# Nanobody changes against a Weissella acylphosphatase

The target was acylphosphatase from Weissella, possibly a single domain of it: MTIQAIQVQVTGRVQGVGFRYFVKLEAKRLGLVGSATNQADGSVLALAQGEETVLADFIDFLTHRQPAPYGRVDAVQQKIVAVNPQLTRFETH

The starting nanobody, numbered sequentially rather than by an antibody scheme, was: QVQLQESGGGLVQAGGSLKLSCTASGLTNEVYNMGWFRQIARKKREFVASISALSGRTNYLDSVKGRFIISRDDAKNTLYLQMNSLKPEDTAVYYCAAPRSLRLSTREEDYDYWGQGTQVTVSS

Co-folded model of the target and the binder:
Amino acid sequence: MTIQAIQVQVTGRVQGVGFRYFVKLEAKRLGLVGSATNQADGSVLALAQGEETVLADFIDFLTHRQPAPYGRVDAVQQKIVAVNPQLTRFETH
Amino acid sequence: QVQLQESGGGLVQAGGSLKLSCTASGLTNEVYNMGWFRQIARKKREFVASISALSGRTNYLDSVKGRFIISRDDAKNTLYLQMNSLKPEDTAVYYCAAPRSLRLSTREEDYDYWGQGTQVTVSS
Repeated sequence: MTIQAIQVQVTGRVQGVGFRYFVKLEAKRLGLVGSATNQADGSVLALAQGEETVLADFIDFLTHRQPAPYGRVDAVQQKIVAVNPQLTRFETH
Repeated sequence: QVQLQESGGGLVQAGGSLKLSCTASGLTNEVYNMGWFRQIARKKREFVASISALSGRTNYLDSVKGRFIISRDDAKNTLYLQMNSLKPEDTAVYYCAAPRSLRLSTREEDYDYWGQGTQVTVSS
């Protein structure tokens, strides 16, 4: 199984609404490692690392599931990044 | 919006080769899986090959495996299909396609964006 890493910019009403916690819960359920970090511009930057099909599920979750009841995901932009073999958990920041 | 344009089709003798290209424009994400489908006259469109944006992993229709090679040049947003050892049954309109999902798929219904198609005719 090949491990890949993606960086995901999530825009919308995604800060102060519990979004990062829901992202962490789903990432842990999927077995992904990485982080979800609030950005100064109001977006959330997620780093997700894991198996390709699981990463596809994670993007589908971010794009379509609207996990924060008082928030709203407007856009998801992803790119491939280098794998960091030191990552062992999914953290929020 | 995403637009896909195929080129490289034509007439070729059995045993010959062709290379198809597909250029993509209007991409809003940096990462798309891409694939090739073909429509043989009066039949449903069938899967030919796909390539993962994340890993480069490929799937092929069994009857083209070993003869066709899918590849991509991400810098040019271009997908290729090298078709070798062509047979008359490969005669079809070939379509480039891309899904919104990062899930690699062989199913037509999982692809959202389609090109206009390019005719490949293989004479015996």

All structures and binding outcomes here were computed, with no affinity measurements to back them.

Candidate 1. A53I, in CDR2 of the nanobody, was predicted to diminish binding relative to the starting design, which remained the parent. The alanine had only grazed I80 on a target strand, and with isoleucine the complex could not be modelled reliably. A larger, branched side chain may have disturbed the loop, but so faint a contact offered little explanation.

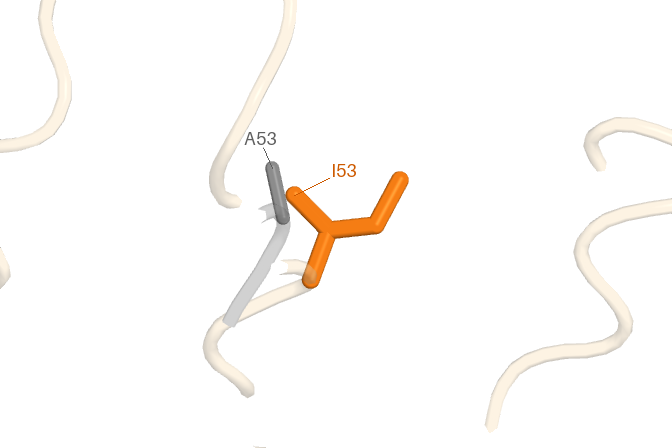
A53I, with no target residue near enough to draw; in the close-ups the old side chain is gray, the new one orange and target residues blue. Throughout, dashed lines are the polar contacts of just the one model drawn; the discussion ignores those that don't recur across predictions.

Candidate 2. L102Y, in CDR3, gave a poorer predicted binder and was dropped. The leucine had rested against A56 and I59, a nonpolar patch on a target helix, whereas the tyrosine variant found no dependable placement. That patch probably suited a compact aliphatic group better than a long, rigid ring ending in a hydroxyl.

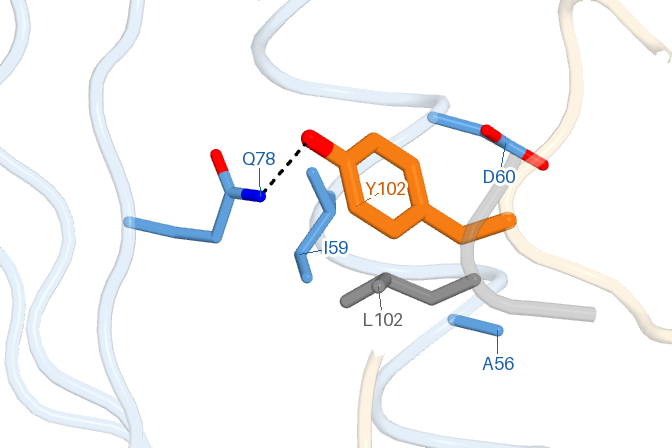
L102Y with target residues A56, I59, D60 and Q78.

Candidate 3. With S52R in CDR2, predicted affinity was lower, and the parent stood. The nanobody's serine had made a hydrogen bond to the target's E52. Arginine might in principle have paired with that glutamate, but the binding mode became uncertain. The likely trouble was reach, since arginine holds its charge far beyond where serine holds its hydroxyl.

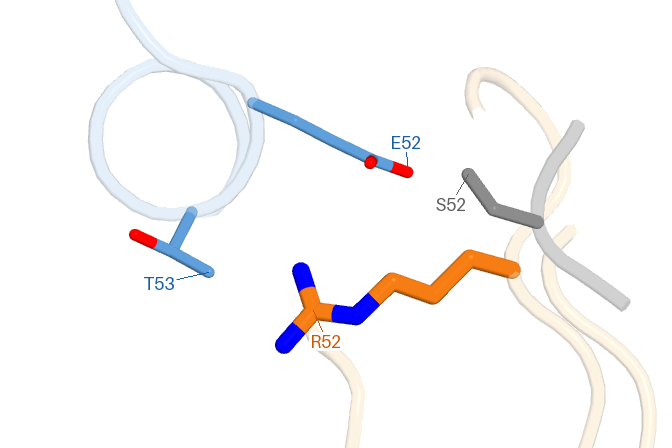
S52R beside the target's E52 and T53.

Candidate 4. V31S+R103Y, in CDR1 and CDR3 respectively, was predicted to boost binding and became the parent. The valine had lain against Q78 and K79 on a target strand. With serine there, the nanobody's main chain formed hydrogen bonds with Q78, including to its backbone, while the hydroxyl bonded to the backbone of I80 and the residue nestled against K79 and I80. In CDR3, the arginine had formed a salt bridge with the target's D57. Tyrosine exchanged this for a hydrogen bond to the same aspartate and lay along the helix over A56, D57 and D60. Elsewhere, the nanobody's E30 gained contact and a hydrogen bond with the target's Q77, and its L54 reached the target's Q4. A small polar residue plausibly suited the exposed strand backbone, and a ring the helix surface, but the credit could not be divided between them.

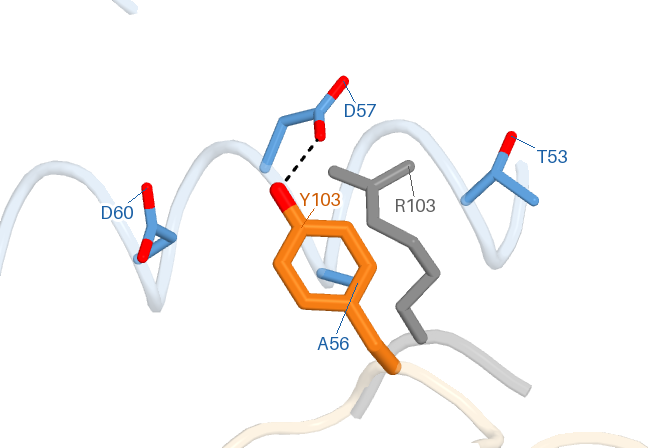
R103Y with T53, A56, D57 and D60 of the target.

Candidate 5. L54R, in CDR2, was strongly disfavored by the calculation and was not kept. The leucine had sat among the target's Q4, E52, L55 and I80, where helix and strands meet. With arginine, no convincing complex emerged. Although E52 offered an opposite charge, L55 and I80 made the site partly hydrophobic, and a long, charged side chain presumably matched neither its shape nor its chemistry.

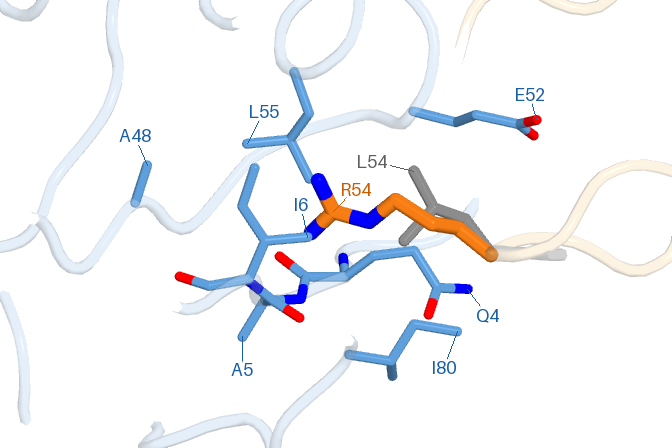
L54R laid onto the parent's pose, among target residues Q4, A5, I6, A48, E52, L55 and I80.

Candidate 6. Y32W, in CDR1, made a much poorer predicted binder, leaving the parent in place. The tyrosine had just brushed the target's Q78, and tryptophan kept no consistent contact with the target. Losing so little hardly accounted for so large a drop. Perhaps the bulkier ring disturbed the loop next to the nanobody's S31, whose backbone bonds needed precise positioning.

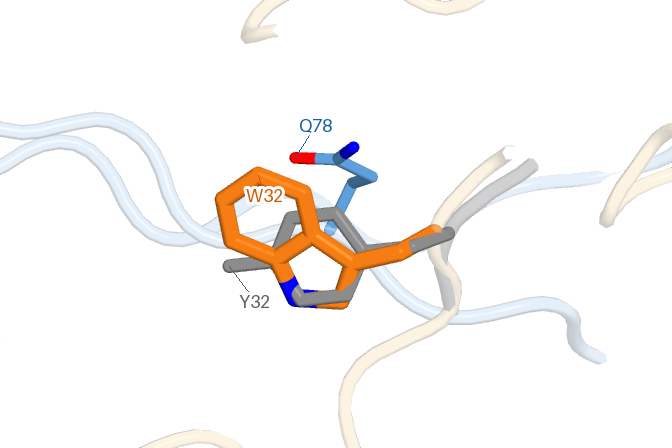
Y32W near the target's Q78.

Candidate 7. Predicted affinity was far lower for L54S+R100M, spanning CDR2 and CDR3, and both changes were discarded. The leucine had filled the space among the target's Q4, E52, L55 and I80, and the arginine had bonded through its backbone to the target's Q78. The variant could not be placed with confidence. Serine would probably have left the hydrophobic site underfilled. Methionine could still have made a backbone bond, but removing the charge may have altered the loop. Either change, or both, could have been responsible.

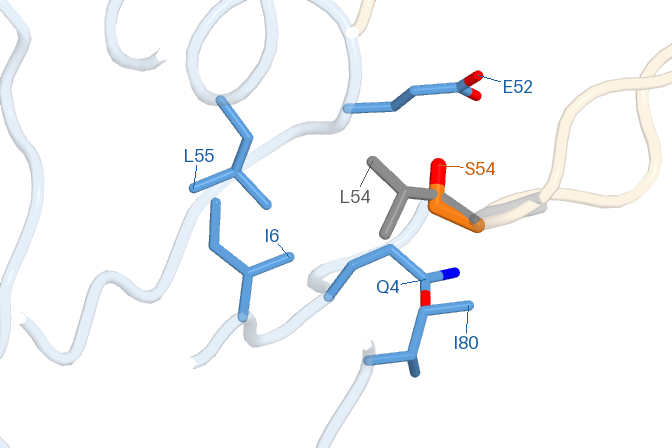
L54S laid onto the parent's pose, with target residues Q4, I6, E52, L55 and I80.

Candidate 8. S52L, in CDR2, was predicted to diminish binding sharply and was set aside. Leucine had no way to replace the serine's hydrogen bond to the target's E52, and the modelled complex was unreliable. Both a charged and a nonpolar replacement had now fared worse, suggesting that this position needed a short hydrogen-bond donor close to the glutamate.

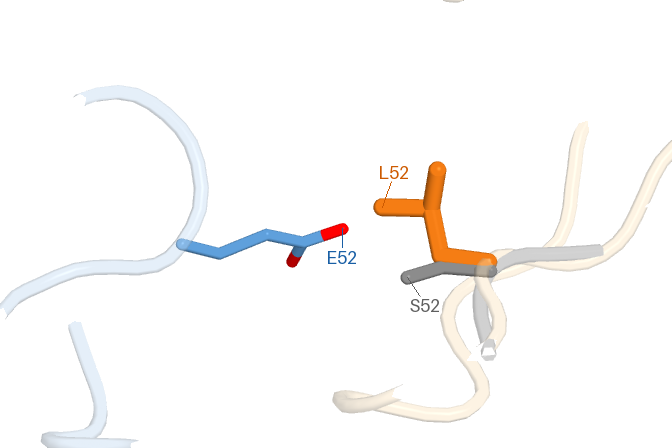
S52L laid onto the parent's pose, next to the target's E52.

Candidate 9. The calculation heavily disfavored L54W in CDR2, so the leucine stayed. Its contacts with the target's Q4, E52, L55 and I80 gave way to an ill-defined binding mode. Tryptophan is hydrophobic too, so that property alone seemed insufficient. Its broad, flat rings were probably too large for a recess that accommodated leucine.

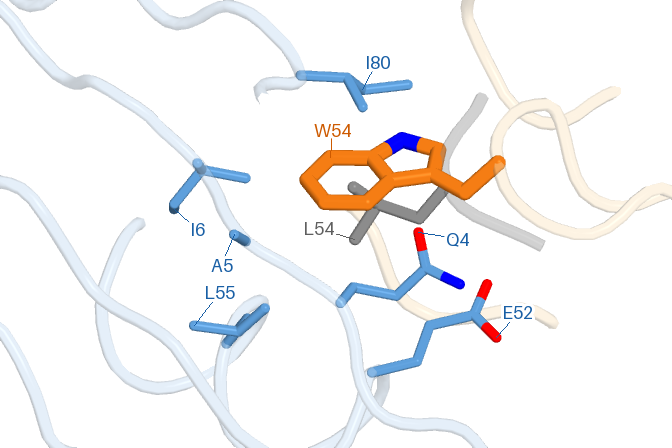
L54W among the target's Q4, A5, I6, E52, L55 and I80.

Candidate 10. E30Q+Y103H, in CDR1 and CDR3, left predicted affinity about the same and did not replace the parent. Glutamine still touched the target's Q77 but lacked the glutamate's hydrogen bond. Histidine kept the hydrogen bond to the target's D57 and the contact with A56, while lying against T53 instead of D57 and D60. The nanobody's L54 also lost touch with the target's Q4. Unless the changes offset each other, the bond to Q77 was dispensable, and a smaller ring able to bond to D57 could stand in for tyrosine.

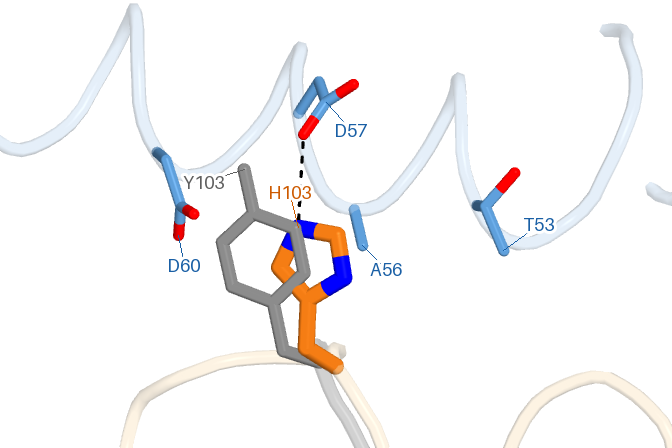
Y103H with target residues T53, A56, D57 and D60.

Candidate 11. L102Y, the CDR3 change now made in the parent from candidate 4, gave a far poorer predicted binder and was rejected. Here the leucine had touched the target's Q78 as well as A56 and I59, bridging strand and helix. Tyrosine again left the complex without a trustworthy arrangement. The same direction of effect in both backgrounds suggested that this groove had no room for the ring.

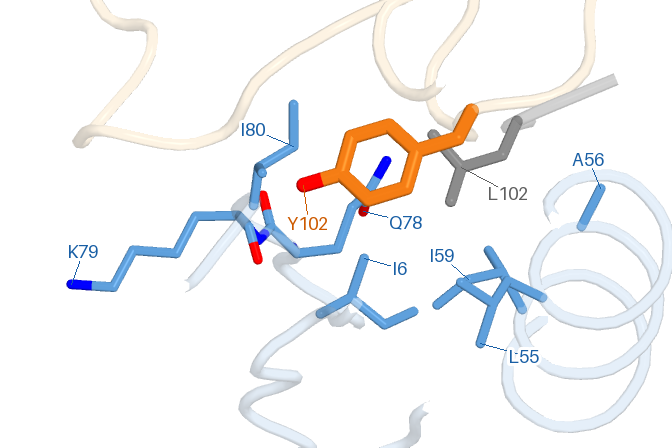
L102Y laid onto the parent's pose, with the target's I6, L55, A56, I59, Q78, K79 and I80.

Candidate 12. S31R, in CDR1, was predicted to diminish binding greatly, and the parent was retained. The serine had hugged the target strand, bonding to Q78 through its main chain and to the backbone of I80 through its hydroxyl, while touching K79 and I80. No reliable complex was found with arginine. Its length probably prevented that close approach, and its positive charge would have sat near the target's K79.

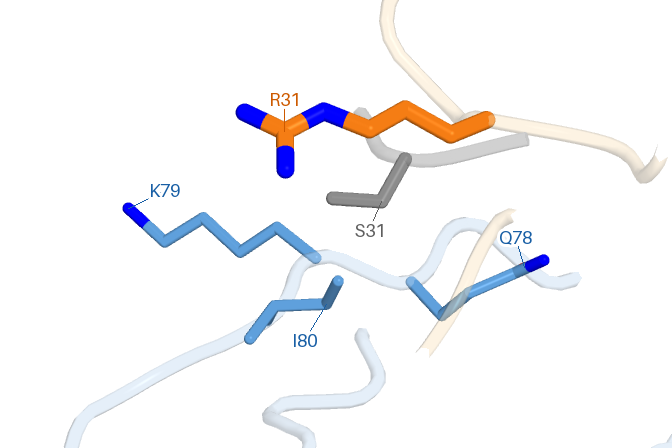
S31R alongside Q78, K79 and I80 of the target.

Candidate 13. With L54Y in CDR2, predicted affinity was much lower, and the change was abandoned. The leucine's fit among the target's Q4, E52, L55 and I80 was again replaced by an uncertain placement. Tyrosine, though smaller than tryptophan, is still long and rigid. Together with the arginine and tryptophan variants, and less directly the serine one, it pointed to a site selective for a medium-sized aliphatic side chain.

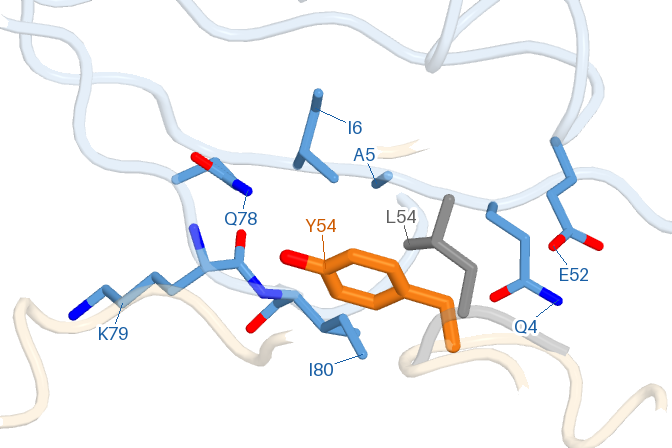
L54Y laid onto the parent's pose, with target residues Q4, A5, I6, E52, Q78, K79 and I80.

Candidate 14. Y32L, in CDR1, was favored by the calculation and became the parent, keeping the changes from candidate 4. Like the tyrosine before it, leucine only skimmed the target's Q78. The new contact appeared elsewhere, between the nanobody's L54 and I6 on a target strand. Since tryptophan here had fared much worse, reduced bulk may have let the neighboring loops settle better against the target. The position's own contacts did not explain the gain.

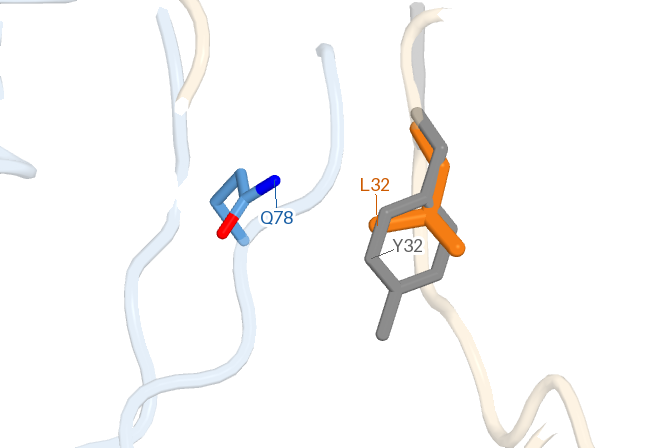
Y32L near the target's Q78.

Candidate 15. S31R, made in CDR1 of this new parent, again gave a much poorer predicted binder and was not carried forward. The serine had still bonded to the target's Q78 and to the backbone of I80, and still touched K79. With arginine, the binding mode was once more unresolved. A smaller neighbor at nanobody position 32 did not rescue it, consistent with a poor match between arginine and the target strand itself.

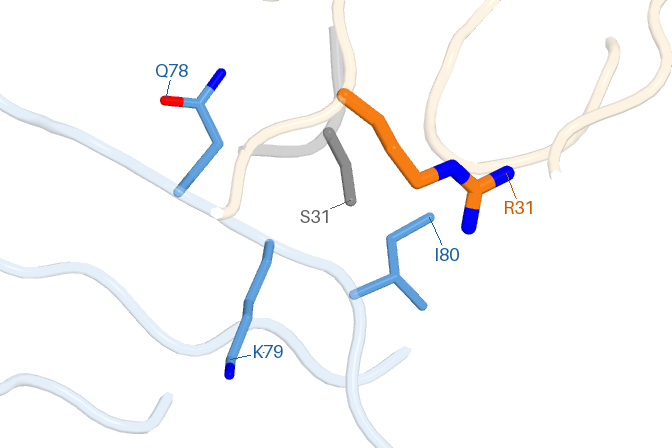
S31R with the target's Q78, K79 and I80.

Candidate 16. With P99A in CDR3, predicted affinity was higher, and this candidate took over as the parent. Neither proline nor alanine made a lasting contact with the target, and the nanobody's L54 lost its contact with the target's I6, so the contacts did not account for the result. Proline restricts the backbone, and removing it may have helped CDR3 present R100, L102 and Y103 to the target.

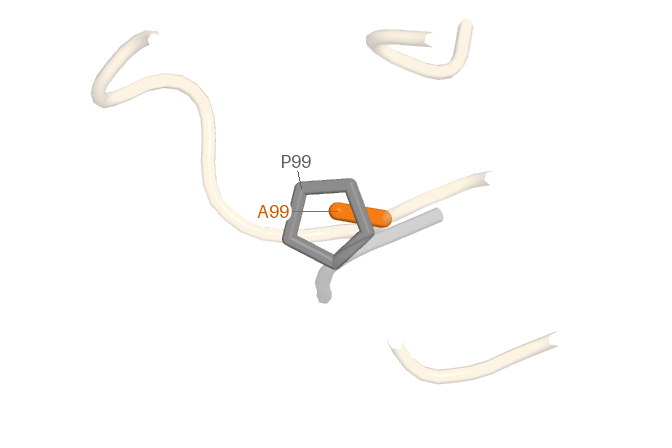
P99A, with no target residue close enough to draw.

Candidate 17. E108P, further along CDR3, made essentially no difference to predicted binding, and the parent was kept. Neither the glutamate nor the proline engaged the target consistently. This part of the loop apparently tolerated both the loss of a charge and a stiffer backbone.

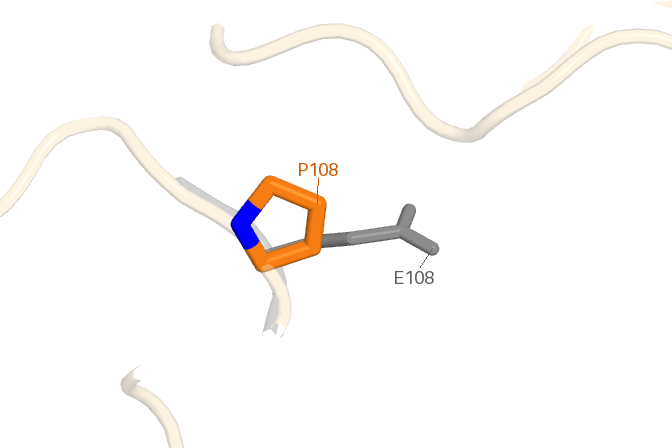
E108P, with no target residue within drawing range.

The best design overall was candidate 16, carrying V31S+Y32L+P99A+R103Y. It was a far better predicted binder than the starting nanobody, and its interface was modelled with confidence.

Its sequence was: QVQLQESGGGLVQAGGSLKLSCTASGLTNESLNMGWFRQIARKKREFVASISALSGRTNYLDSVKGRFIISRDDAKNTLYLQMNSLKPEDTAVYYCAAARSLYLSTREEDYDYWGQGTQVTVSS

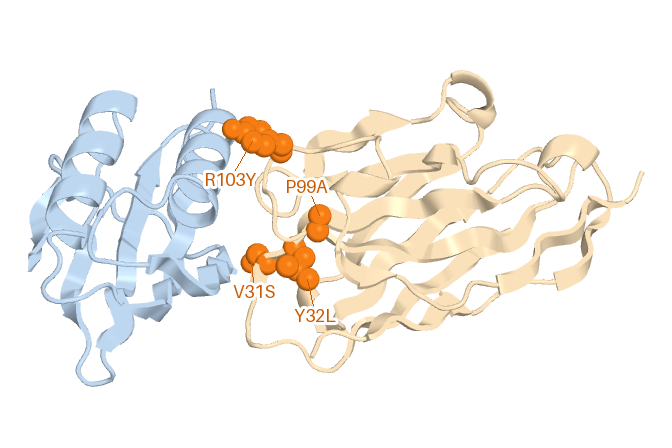
The whole final complex, with the target pale blue, the nanobody pale orange and the side chains that differ from the start as orange spheres.

Taken together, the predictions favored a binder that gripped both the target's strand at Q77 to I80 and its helix from E52 to D60. Along the strand, they favored a small polar residue at nanobody position 31, where serine bonded to Q78 and the backbone of I80. The nanobody's E30 lay against Q77, and the backbone of its R100 bonded to Q78. Between strand and helix, they favored leucine at nanobody positions 54 and 102, the first among the target's Q4, E52, L55 and I80, the second against A56, I59 and Q78.

On the helix, the target's E52 was held by hydrogen bonds from the nanobody's S52 and S55 and a salt bridge from its R57, though only S52 was varied. The target's D57 was served by a hydrogen-bonding ring at nanobody position 103, with tyrosine and histidine each tested only alongside another change. At the margins, the calculation preferred leucine to an aromatic residue at nanobody position 32, and alanine to proline at 99.

What the predictions disfavored was mostly added bulk in the nanobody: aromatic rings at 54 and 102, arginine at 31, 52 and 54, leucine at 52, isoleucine at 53 and tryptophan at 32. Even beside an acidic target residue, a close fit appeared to matter more than an extra positive charge.